Mutating a minibinder against a DUF3887 domain

The site on this DUF3887 domain-containing protein from Chryseobacterium is mostly β-sheet, with greasy leucine and isoleucine side chains set among glutamates, lysines and an arginine. The chemical problem is to cover the nonpolar patches without stranding the charged and polar groups beside them. The binder, 71 residues long, meets this surface mainly with its own strands. All structures and binding effects described here come from computation, not from measurement.

Target sequence: MKKILLFFILATLVSCSFNQTFSNRESDKNDAQEITSKLYWEILYGSNKDKIYDLFSDVFFEITNKDQLDELILTAQQENGVIKEYNIKHWETLVVKGSDEKSQYLLVYEVTRESGKTEEIFSMHKENGIIKIVGYRINRILKK

Starting binder: DDDDDDFELRAIRDDDRIRFYLPDPGEAGLGLFEFEDDRLVALAAPPRMSPALRARIERRARELLAEVEAQ

Here is the predicted structure of the unmutated complex.
Amino acid sequence: MKKILLFFILATLVSCSFNQTFSNRESDKNDAQEITSKLYWEILYGSNKDKIYDLFSDVFFEITNKDQLDELILTAQQENGVIKEYNIKHWETLVVKGSDEKSQYLLVYEVTRESGKTEEIFSMHKENGIIKIVGYRINRILKK
Amino acid sequence: DDDDDDFELRAIRDDDRIRFYLPDPGEAGLGLFEFEDDRLVALAAPPRMSPALRARIERRARELLAEVEAQ
């Protein structure tokens, strides 16, 4: 029934105009990992804390100021040691294109440190084409 | 039962932990939650998540947890 099929096609064109949703594409995960890799590099080897702060959104700093971010990073190092490696454990991404564009990223790392492991959770979004960190949480992993 | 502020909260097992993933919260963004000391804690959530949405997420998380523990 070509007429019935054509009607459904026209109805979808009239009823919407819109958003395409892409979930959990590996390329979107890779984009977010570039930012967290820069963060870990700056923590380990960097000499300019402004390069750390530049990876975070102003939205992050509405709740957590720069001194508190410094304290989070330092406390994790004092309690668990220097980072030795970090491995992604879980990730989710959501990219919506169209009239309500957004790009959102959730990365969960298991981080091996000198005297323990931490779970480090990043919430990120894209603003003005640039991925920024909007949440950063560090939890100590306790062995059973 | 009146409104369509529905969301799909998904329980995720990670070792001995049960966490709650919010894959499409509308305007709130991706979220990850767990209970710590009988309180729901956001491990990842947009900073601007409304208190009303947070309360609804906690109610759904408690329902899901009760279902898992009843098994």
């Amino acid at each position: 029934m070509k007429k019935i099929l054509l009607f459904f096609i026209l109805a979808t064109l009239v009823s919407c105009s819109f958003n395409q949703t892409f979930s959990n594409r590996e390329s979107d995960k890779n984009d977010a990992q570039e930012i967290t890799s820069k963060l870990y590099w700056e923590i380990l080897y960097g000499s300019n804390k402004d390069k750390i702060y530049d990876l975070f959104s102003d939205v992050f700093f509405e709740i957590t100021n720069k001194d508190q971010l410094d304290e989070l990073i330092l406390t994790a190092q004092q309690e668990n040691g220097v980072i030795k490696e970090y491995n992604i454990k879980h990730w989710e991404t959501l990219v919506v294109k169209g009239s309500d564009e957004k790009s959102q990223y959730l990365l969960v790392y298991e981080v091996t440190r000198e005297s323990g492991k931490t779970e480090e959770i990043f919430s990120m979004h894209k603003e003005n084409g640039i991925i920024k960190i909007v949440g950063y949480r560090i939890n100590r992993i306790l062995k059973k | 039962d009146d409104d369509d502020d529905d969301f799909e909260l998904r329980a995720i097992r990670d070792d001995d932990r049960i966490r709650f993933y919010l894959p499409d919260p509308g305007e709130a963004g991706l979220g990850l939650f767990e209970f710590e000391d009988d309180r729901l804690v956001a491990l990842a959530a947009p900073p601007r998540m409304s208190p009303a949405l947070r309360a609804r997420i906690e109610r759904r998380a408690r329902e899901l947890l009760a279902e898992v523990e009843a098994q």

Mutations are always in the binder. Each design is made from, and compared with, the current lead, which at first is the starting binder.

1. R17Y/A44G changes Arg17, on strand 2 at the fringe of target Glu119, and Ala44, on strand 4 and just within reach of target Leu106, Ile121 and Ser123. Predicted binding is reduced, and the pair is dropped. No dependable binding geometry emerges. Losing a positive charge near Glu119 or loosening a strand with glycine could each be responsible.

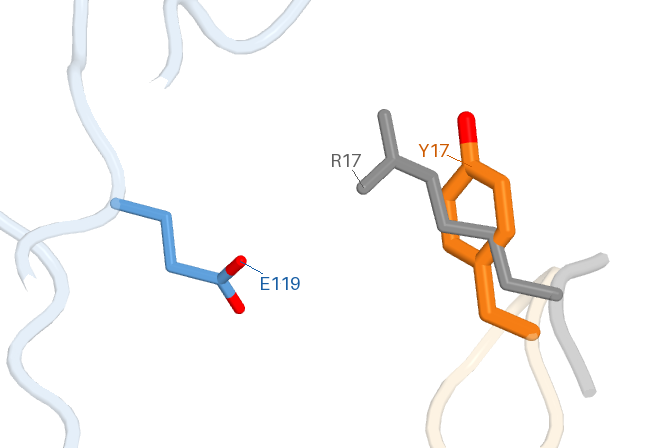
R17Y beside target Glu119, with the old side chain gray, the new one orange and target residues blue. These views use one predicted model apiece and draw its polar contacts as dashes; only those that persist from model to model count as bonds in the text.

2. R19E/Y21E puts two acids on strand 2. Arg19 forms a salt bridge with target Glu119 and sits near Lys89, while Tyr21 hydrogen-bonds to target Glu92 and rests against it and Leu106. The design is predicted to bind worse and is set aside. Its placement is uncertain, but carboxylates facing the target's glutamates would plausibly be repelled.

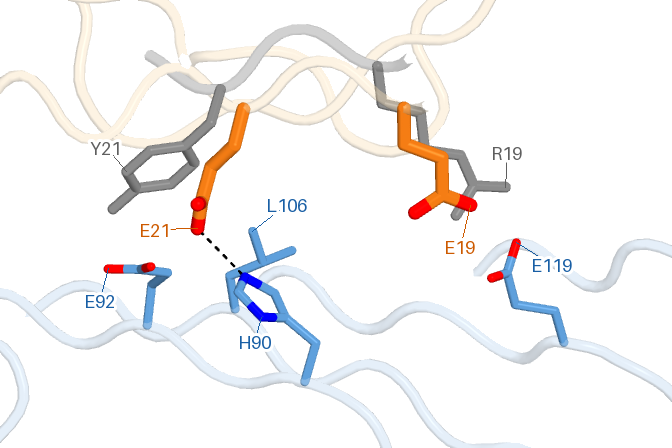
R19E and Y21E with target His90, Glu92, Leu106 and Glu119.

3. R19I/R48D replaces the same Glu119 partner along with Arg48, a loop residue without a lasting target contact. Predicted affinity decreases, so the starting binder stays. The model cannot settle on a complex. Isoleucine cannot form the salt bridge, though the charge reversal at 48 may matter as much.

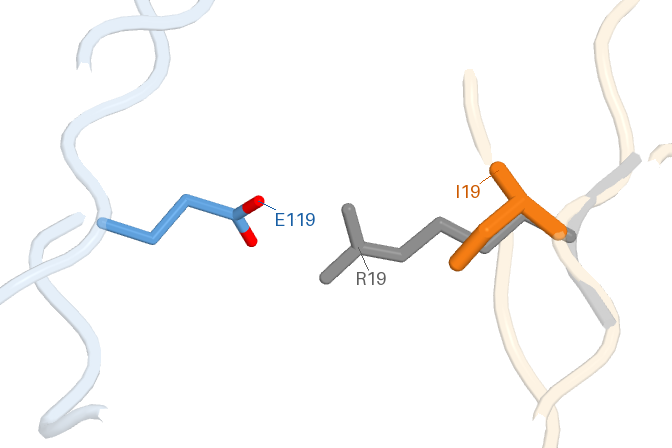
R19I near target Glu119, with the variant overlaid on the earlier design's pose.

4. I12E/L43Q alters Ile12 on strand 1, which has no steady contact, and Leu43 on strand 4, which lies against target Ile121 and Arg137. Predicted binding is improved, and this becomes the current lead. Gln43 keeps those contacts and adds hydrogen bonds to target Arg137 and Asn139. Glu12 only grazes target His90, and binder Leu32 now meets Ile121. An amide on a nonpolar stem seems well matched to this mixed patch, although the two mutations are not separated here.

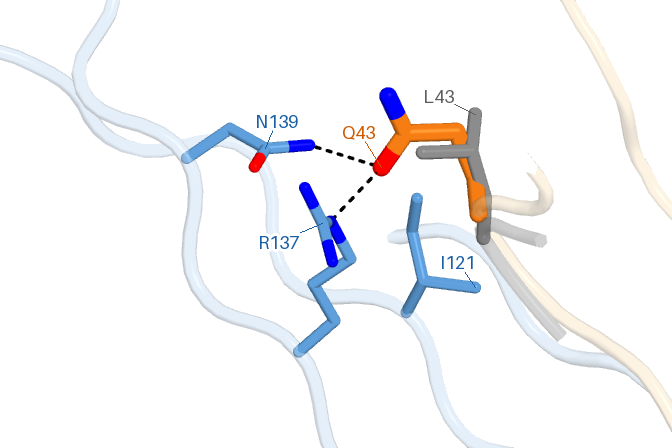
L43Q with target Ile121, Arg137 and Asn139.

5. D6E/P46N changes Asp6 in helix 1 and Pro46 in a loop, neither in regular contact with the target. The pair is predicted to diminish binding sharply and is discarded. No reliable complex results, and the contacts do not explain why. The proline may help hold the loop's shape.

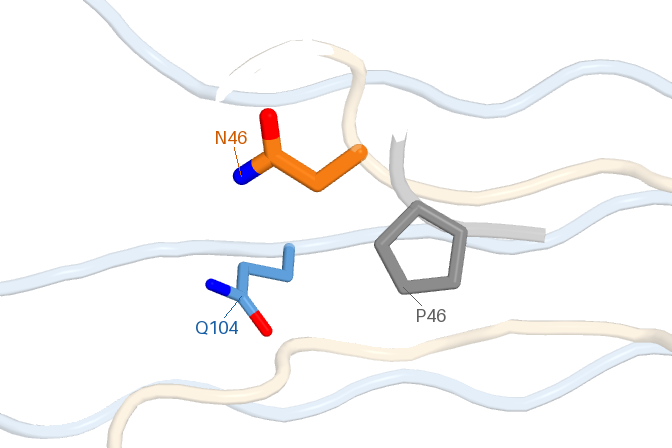
P46N with target Gln104.

6. Y21F removes the hydroxyl from Tyr21, which in the current lead lies against target His90, Glu92 and Leu106. Predicted binding is essentially unchanged, and the lead keeps tyrosine. Phe21 still covers His90 and Leu106, suggesting that the ring matters more than the hydroxyl.

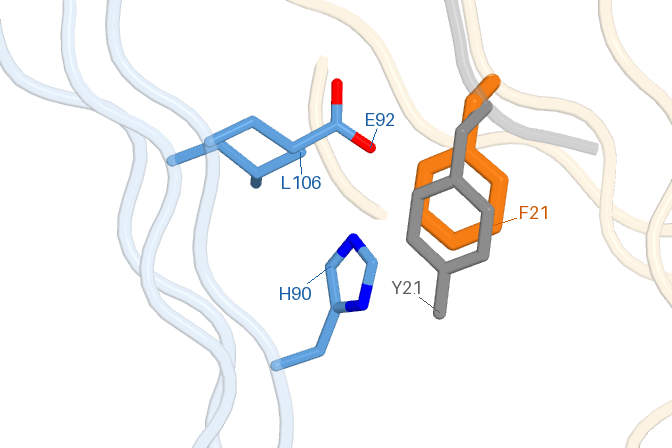
Y21F with target His90, Glu92 and Leu106.

7. L30W enlarges Leu30, a strand 3 residue nestled among target Glu92, Thr93, Gln104, Tyr105 and Leu106. Predicted affinity decreases steeply, and leucine stays. The variant has no trustworthy placement. An indole is probably too large for the space that leucine occupies.

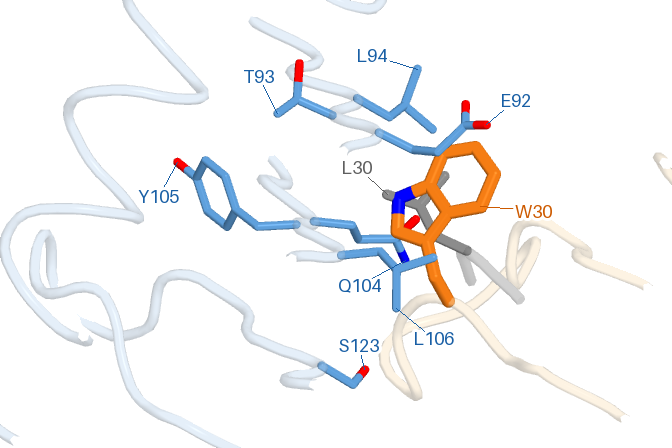
L30W with target Glu92, Thr93, Leu94, Gln104, Tyr105, Leu106 and Ser123.

8. Q43M replaces the glutamine that touches target Ile121 and hydrogen-bonds to Arg137 and Asn139. The design is predicted to bind much worse and is dropped. Its geometry is unresolved. Methionine has similar reach but no amide, so this single mutation, like the earlier move from leucine, points to the value of polar bonding here.

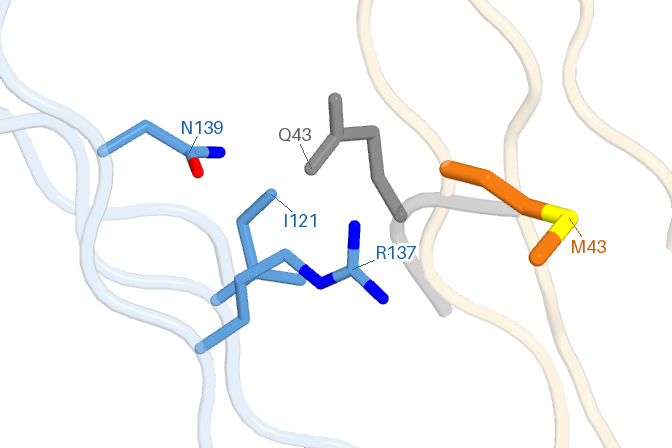
Q43M with target Ile121, Arg137 and Asn139.

9. A44Y puts a large ring where Ala44 lightly brushes target Leu106, Ile121 and Ser123. Predicted binding is greatly reduced, leaving the lead as it is. No clear binding mode is found. Tyrosine likely needs more room than the facing sheets leave.

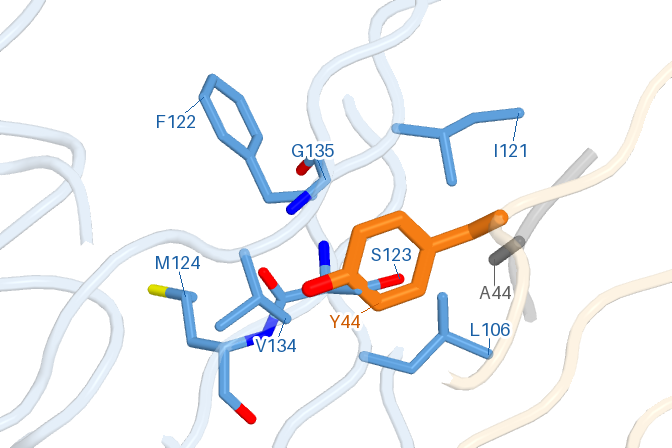
A44Y overlaid on the earlier design's pose, near target Leu106, Ile121, Ser123 and Val134.

10. L30F/L32A changes two strand 3 leucines, Leu30 in its niche between target Glu92 and Leu106, and Leu32 against target Ile121. The design is predicted to bind far worse and is not kept. The complex is poorly defined. Crowding at 30 would agree with the tryptophan result, but lost nonpolar contact at 32 could also contribute.

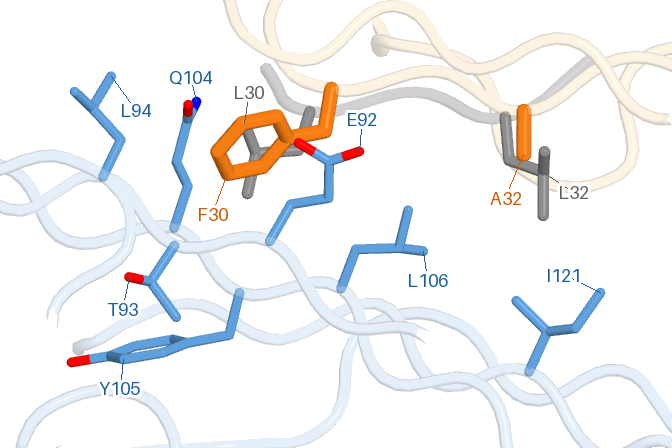
L30F and L32A with target Glu92, Thr93, Leu94, Gln104, Tyr105, Leu106 and Ile121.

11. P23R replaces Pro23, a strand 2 residue with no persistent target contact. The mutation is predicted to boost binding strongly and gives the new current lead. Binder Arg23 forms a salt bridge with target Glu92 and hydrogen-bonds to target Ser23, Asn24 and the backbone of Thr93. Binder Leu30 also picks up target Leu94. The long side chain and its guanidinium appear to serve a cluster of polar groups that proline leaves unused.

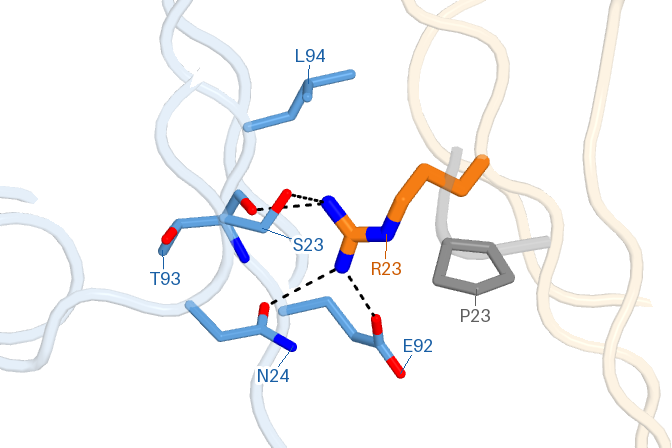
P23R with target Ser23, Asn24, Glu92, Thr93 and Leu94.

12. E27S shortens and neutralizes Glu27, a loop residue in marginal contact with target Lys102. Predicted affinity holds level, and the lead is retained. Ser27 is just as marginal, so the opposite charges probably contribute little.

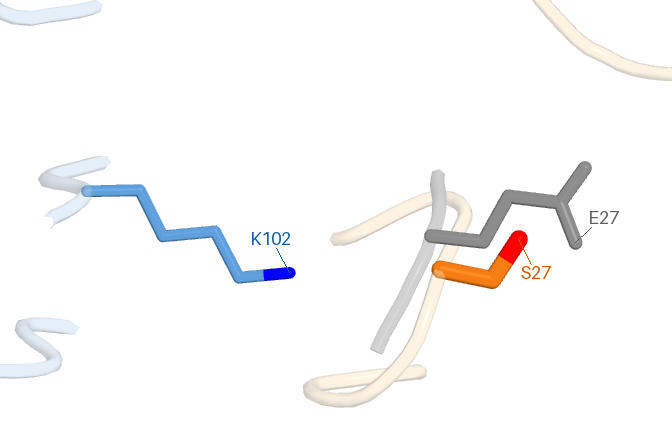
E27S with target Lys102.

13. G26A adds a methyl group to loop residue Gly26, whose backbone hydrogen-bonds to target Lys102. Predicted binding is about the same, and glycine stays. Ala26 only skims Lys102, which suggests that this particular bond is dispensable.

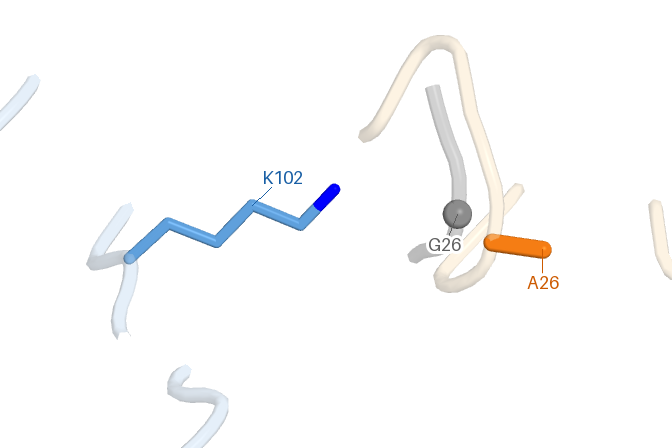
G26A with target Lys102.

14. R54W exchanges Arg54 in helix 2, which makes no steady target contact, for a bulky aromatic. The design is predicted to bind about as well as the lead and is not adopted. Trp54 also stays clear of the target, which likely explains the indifference.

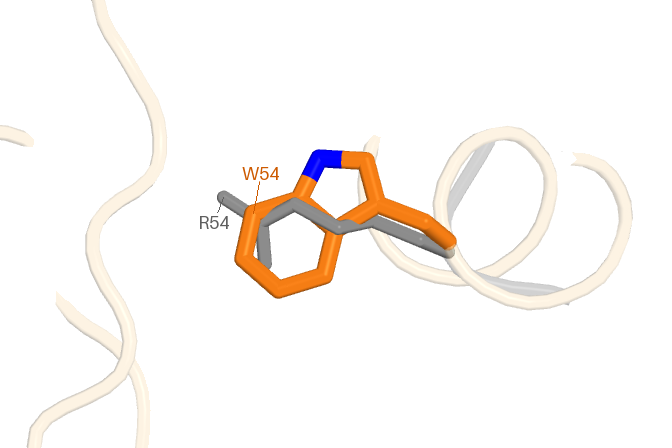
R54W, with no target residue close enough to draw.

15. A44Y is now made on the lead carrying Arg23, where Ala44 still sits at the edge of target Leu106, Ile121 and Ser123. Predicted binding is reduced, and alanine stays. Tyr44 lies against target Ile121 and Arg137 and hydrogen-bonds to Asn139. Binder Pro25, Glu27 and Leu32 gain contacts, but Arg17 loses its salt bridge to target Glu119, Asp14 moves away from that same glutamate, and Leu30 leaves target Leu106. The ring seems to fit only by shifting the interface, at a cost that its new contacts do not repay.

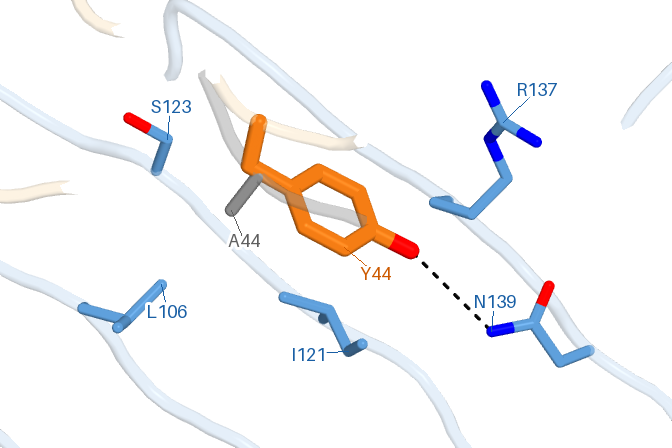
A44Y with target Leu106, Ile121, Ser123, Arg137 and Asn139.

16. P25K replaces loop residue Pro25, which rests on target Leu94. Predicted binding is effectively unchanged, so the lead stands. Lys25 leans against target Thr21 instead, apparently trading one modest contact for another.

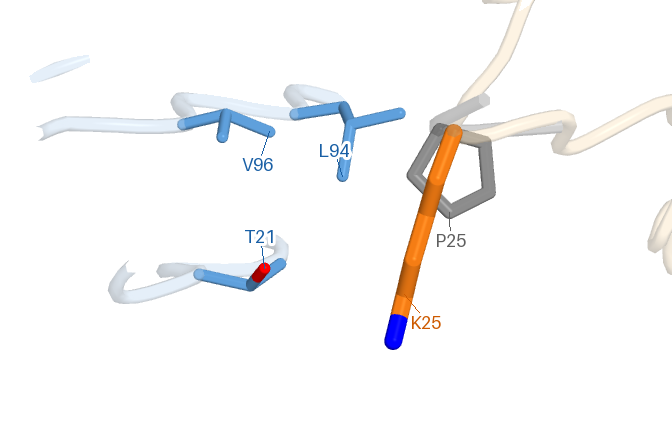
P25K with target Thr21, Leu94 and Val96.

17. R19W/Y21F changes Arg19, paired with target Glu119 and near Lys89, and Tyr21, lying on target His90 and Leu106. Predicted affinity stays about level, and neither mutation is carried forward. Trp19 spreads over target Lys89, His90 and Val108, while Phe21 touches His90, Glu92 and Leu106. Broad packing and relief from the like charge of Lys89 may offset the lost salt bridge.

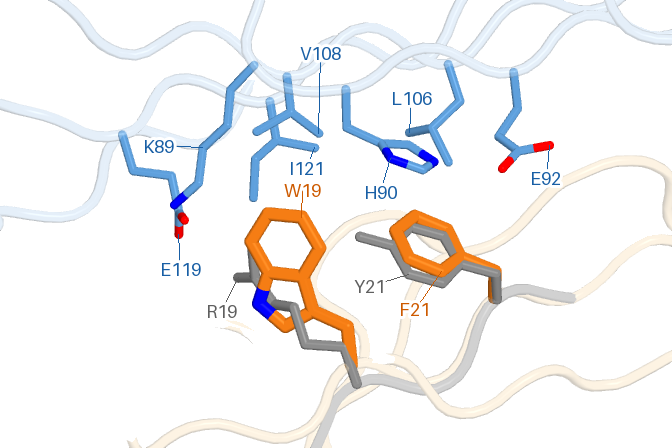
R19W and Y21F with target Lys89, His90, Glu92, Leu106, Val108, Glu119 and Ile121.

18. Y21F/A28G combines the hydroxyl removal over target His90 and Leu106 with a change at loop residue Ala28, which grazes target Gln104. Predicted affinity increases, and the design becomes the current lead. Phe21 adds contact with target Glu92, while Gly28 remains at the margin of Gln104. Glycine might let the loop relax, but it is never tested alone and the contacts do not clearly explain the gain.

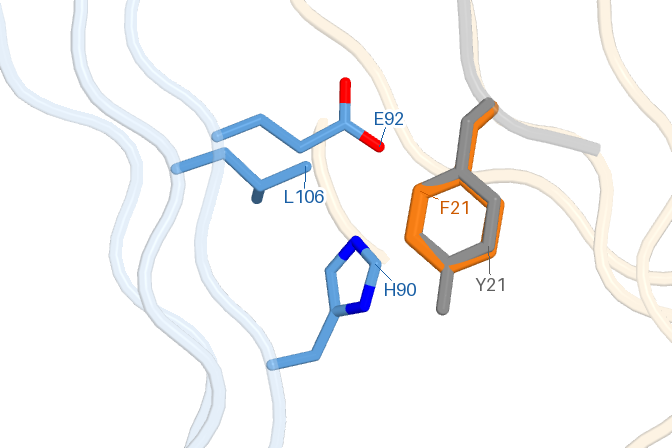
Y21F with target His90, Glu92 and Leu106.

19. P25A/L32F changes Pro25, which rests on target Leu94 and makes a backbone hydrogen bond to Lys102, and Leu32, in light contact with target Leu106, Val108 and Ile121. The pair is predicted to diminish binding severely and is dropped. No credible arrangement is obtained. Since position 25 tolerates lysine in an earlier lead, crowding by Phe32 is the likelier cause, though this is not isolated.

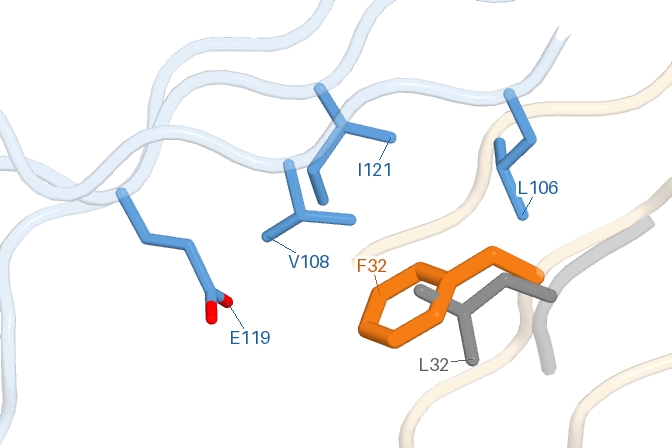
L32F with target Leu106, Val108, Glu119 and Ile121.

The best overall is design 18, which carries I12E/Y21F/P23R/A28G/L43Q. It is predicted to bind far better than the starting binder, with a confidently modelled interface.

Final binder: DDDDDDFELRAERDDDRIRFFLRDPGEGGLGLFEFEDDRLVAQAAPPRMSPALRARIERRARELLAEVEAQ

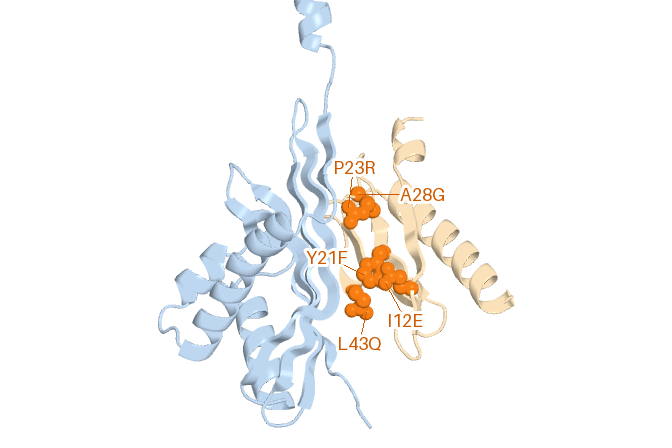
The final complex, with the target pale blue, the binder pale orange and side chains that differ from the start as orange spheres.

For this target, the predictions favor a closely fitted nonpolar center with polar side chains around it. The clearest polar preferences are arginine at binder position 23, reaching target Glu92, Ser23, Asn24 and Thr93, and glutamine at 43, bonding to target Arg137 and Asn139. In the center they favor an aromatic ring at 21 over target His90 and Leu106, leucine at 30 and probably 32, and a small alanine at 44. Glycine at 28 is favored in company with Phe21.

Around the edge, binder Arg10 pairs with target Glu92, Arg17 and Arg19 with Glu119, and Arg48 with Glu62, while Pro47 rests on Val134. Tryptophan can stand in at 19 alongside Phe21, and positions 25, 26, 27 and 54 accept the single mutations tried. The predictions argue against large rings at 30 and 44 and against losing the amide at 43. Less certainly, because these mutations come in pairs, they also disfavor acids facing the target's glutamates, resizing Leu32 and replacing Pro46.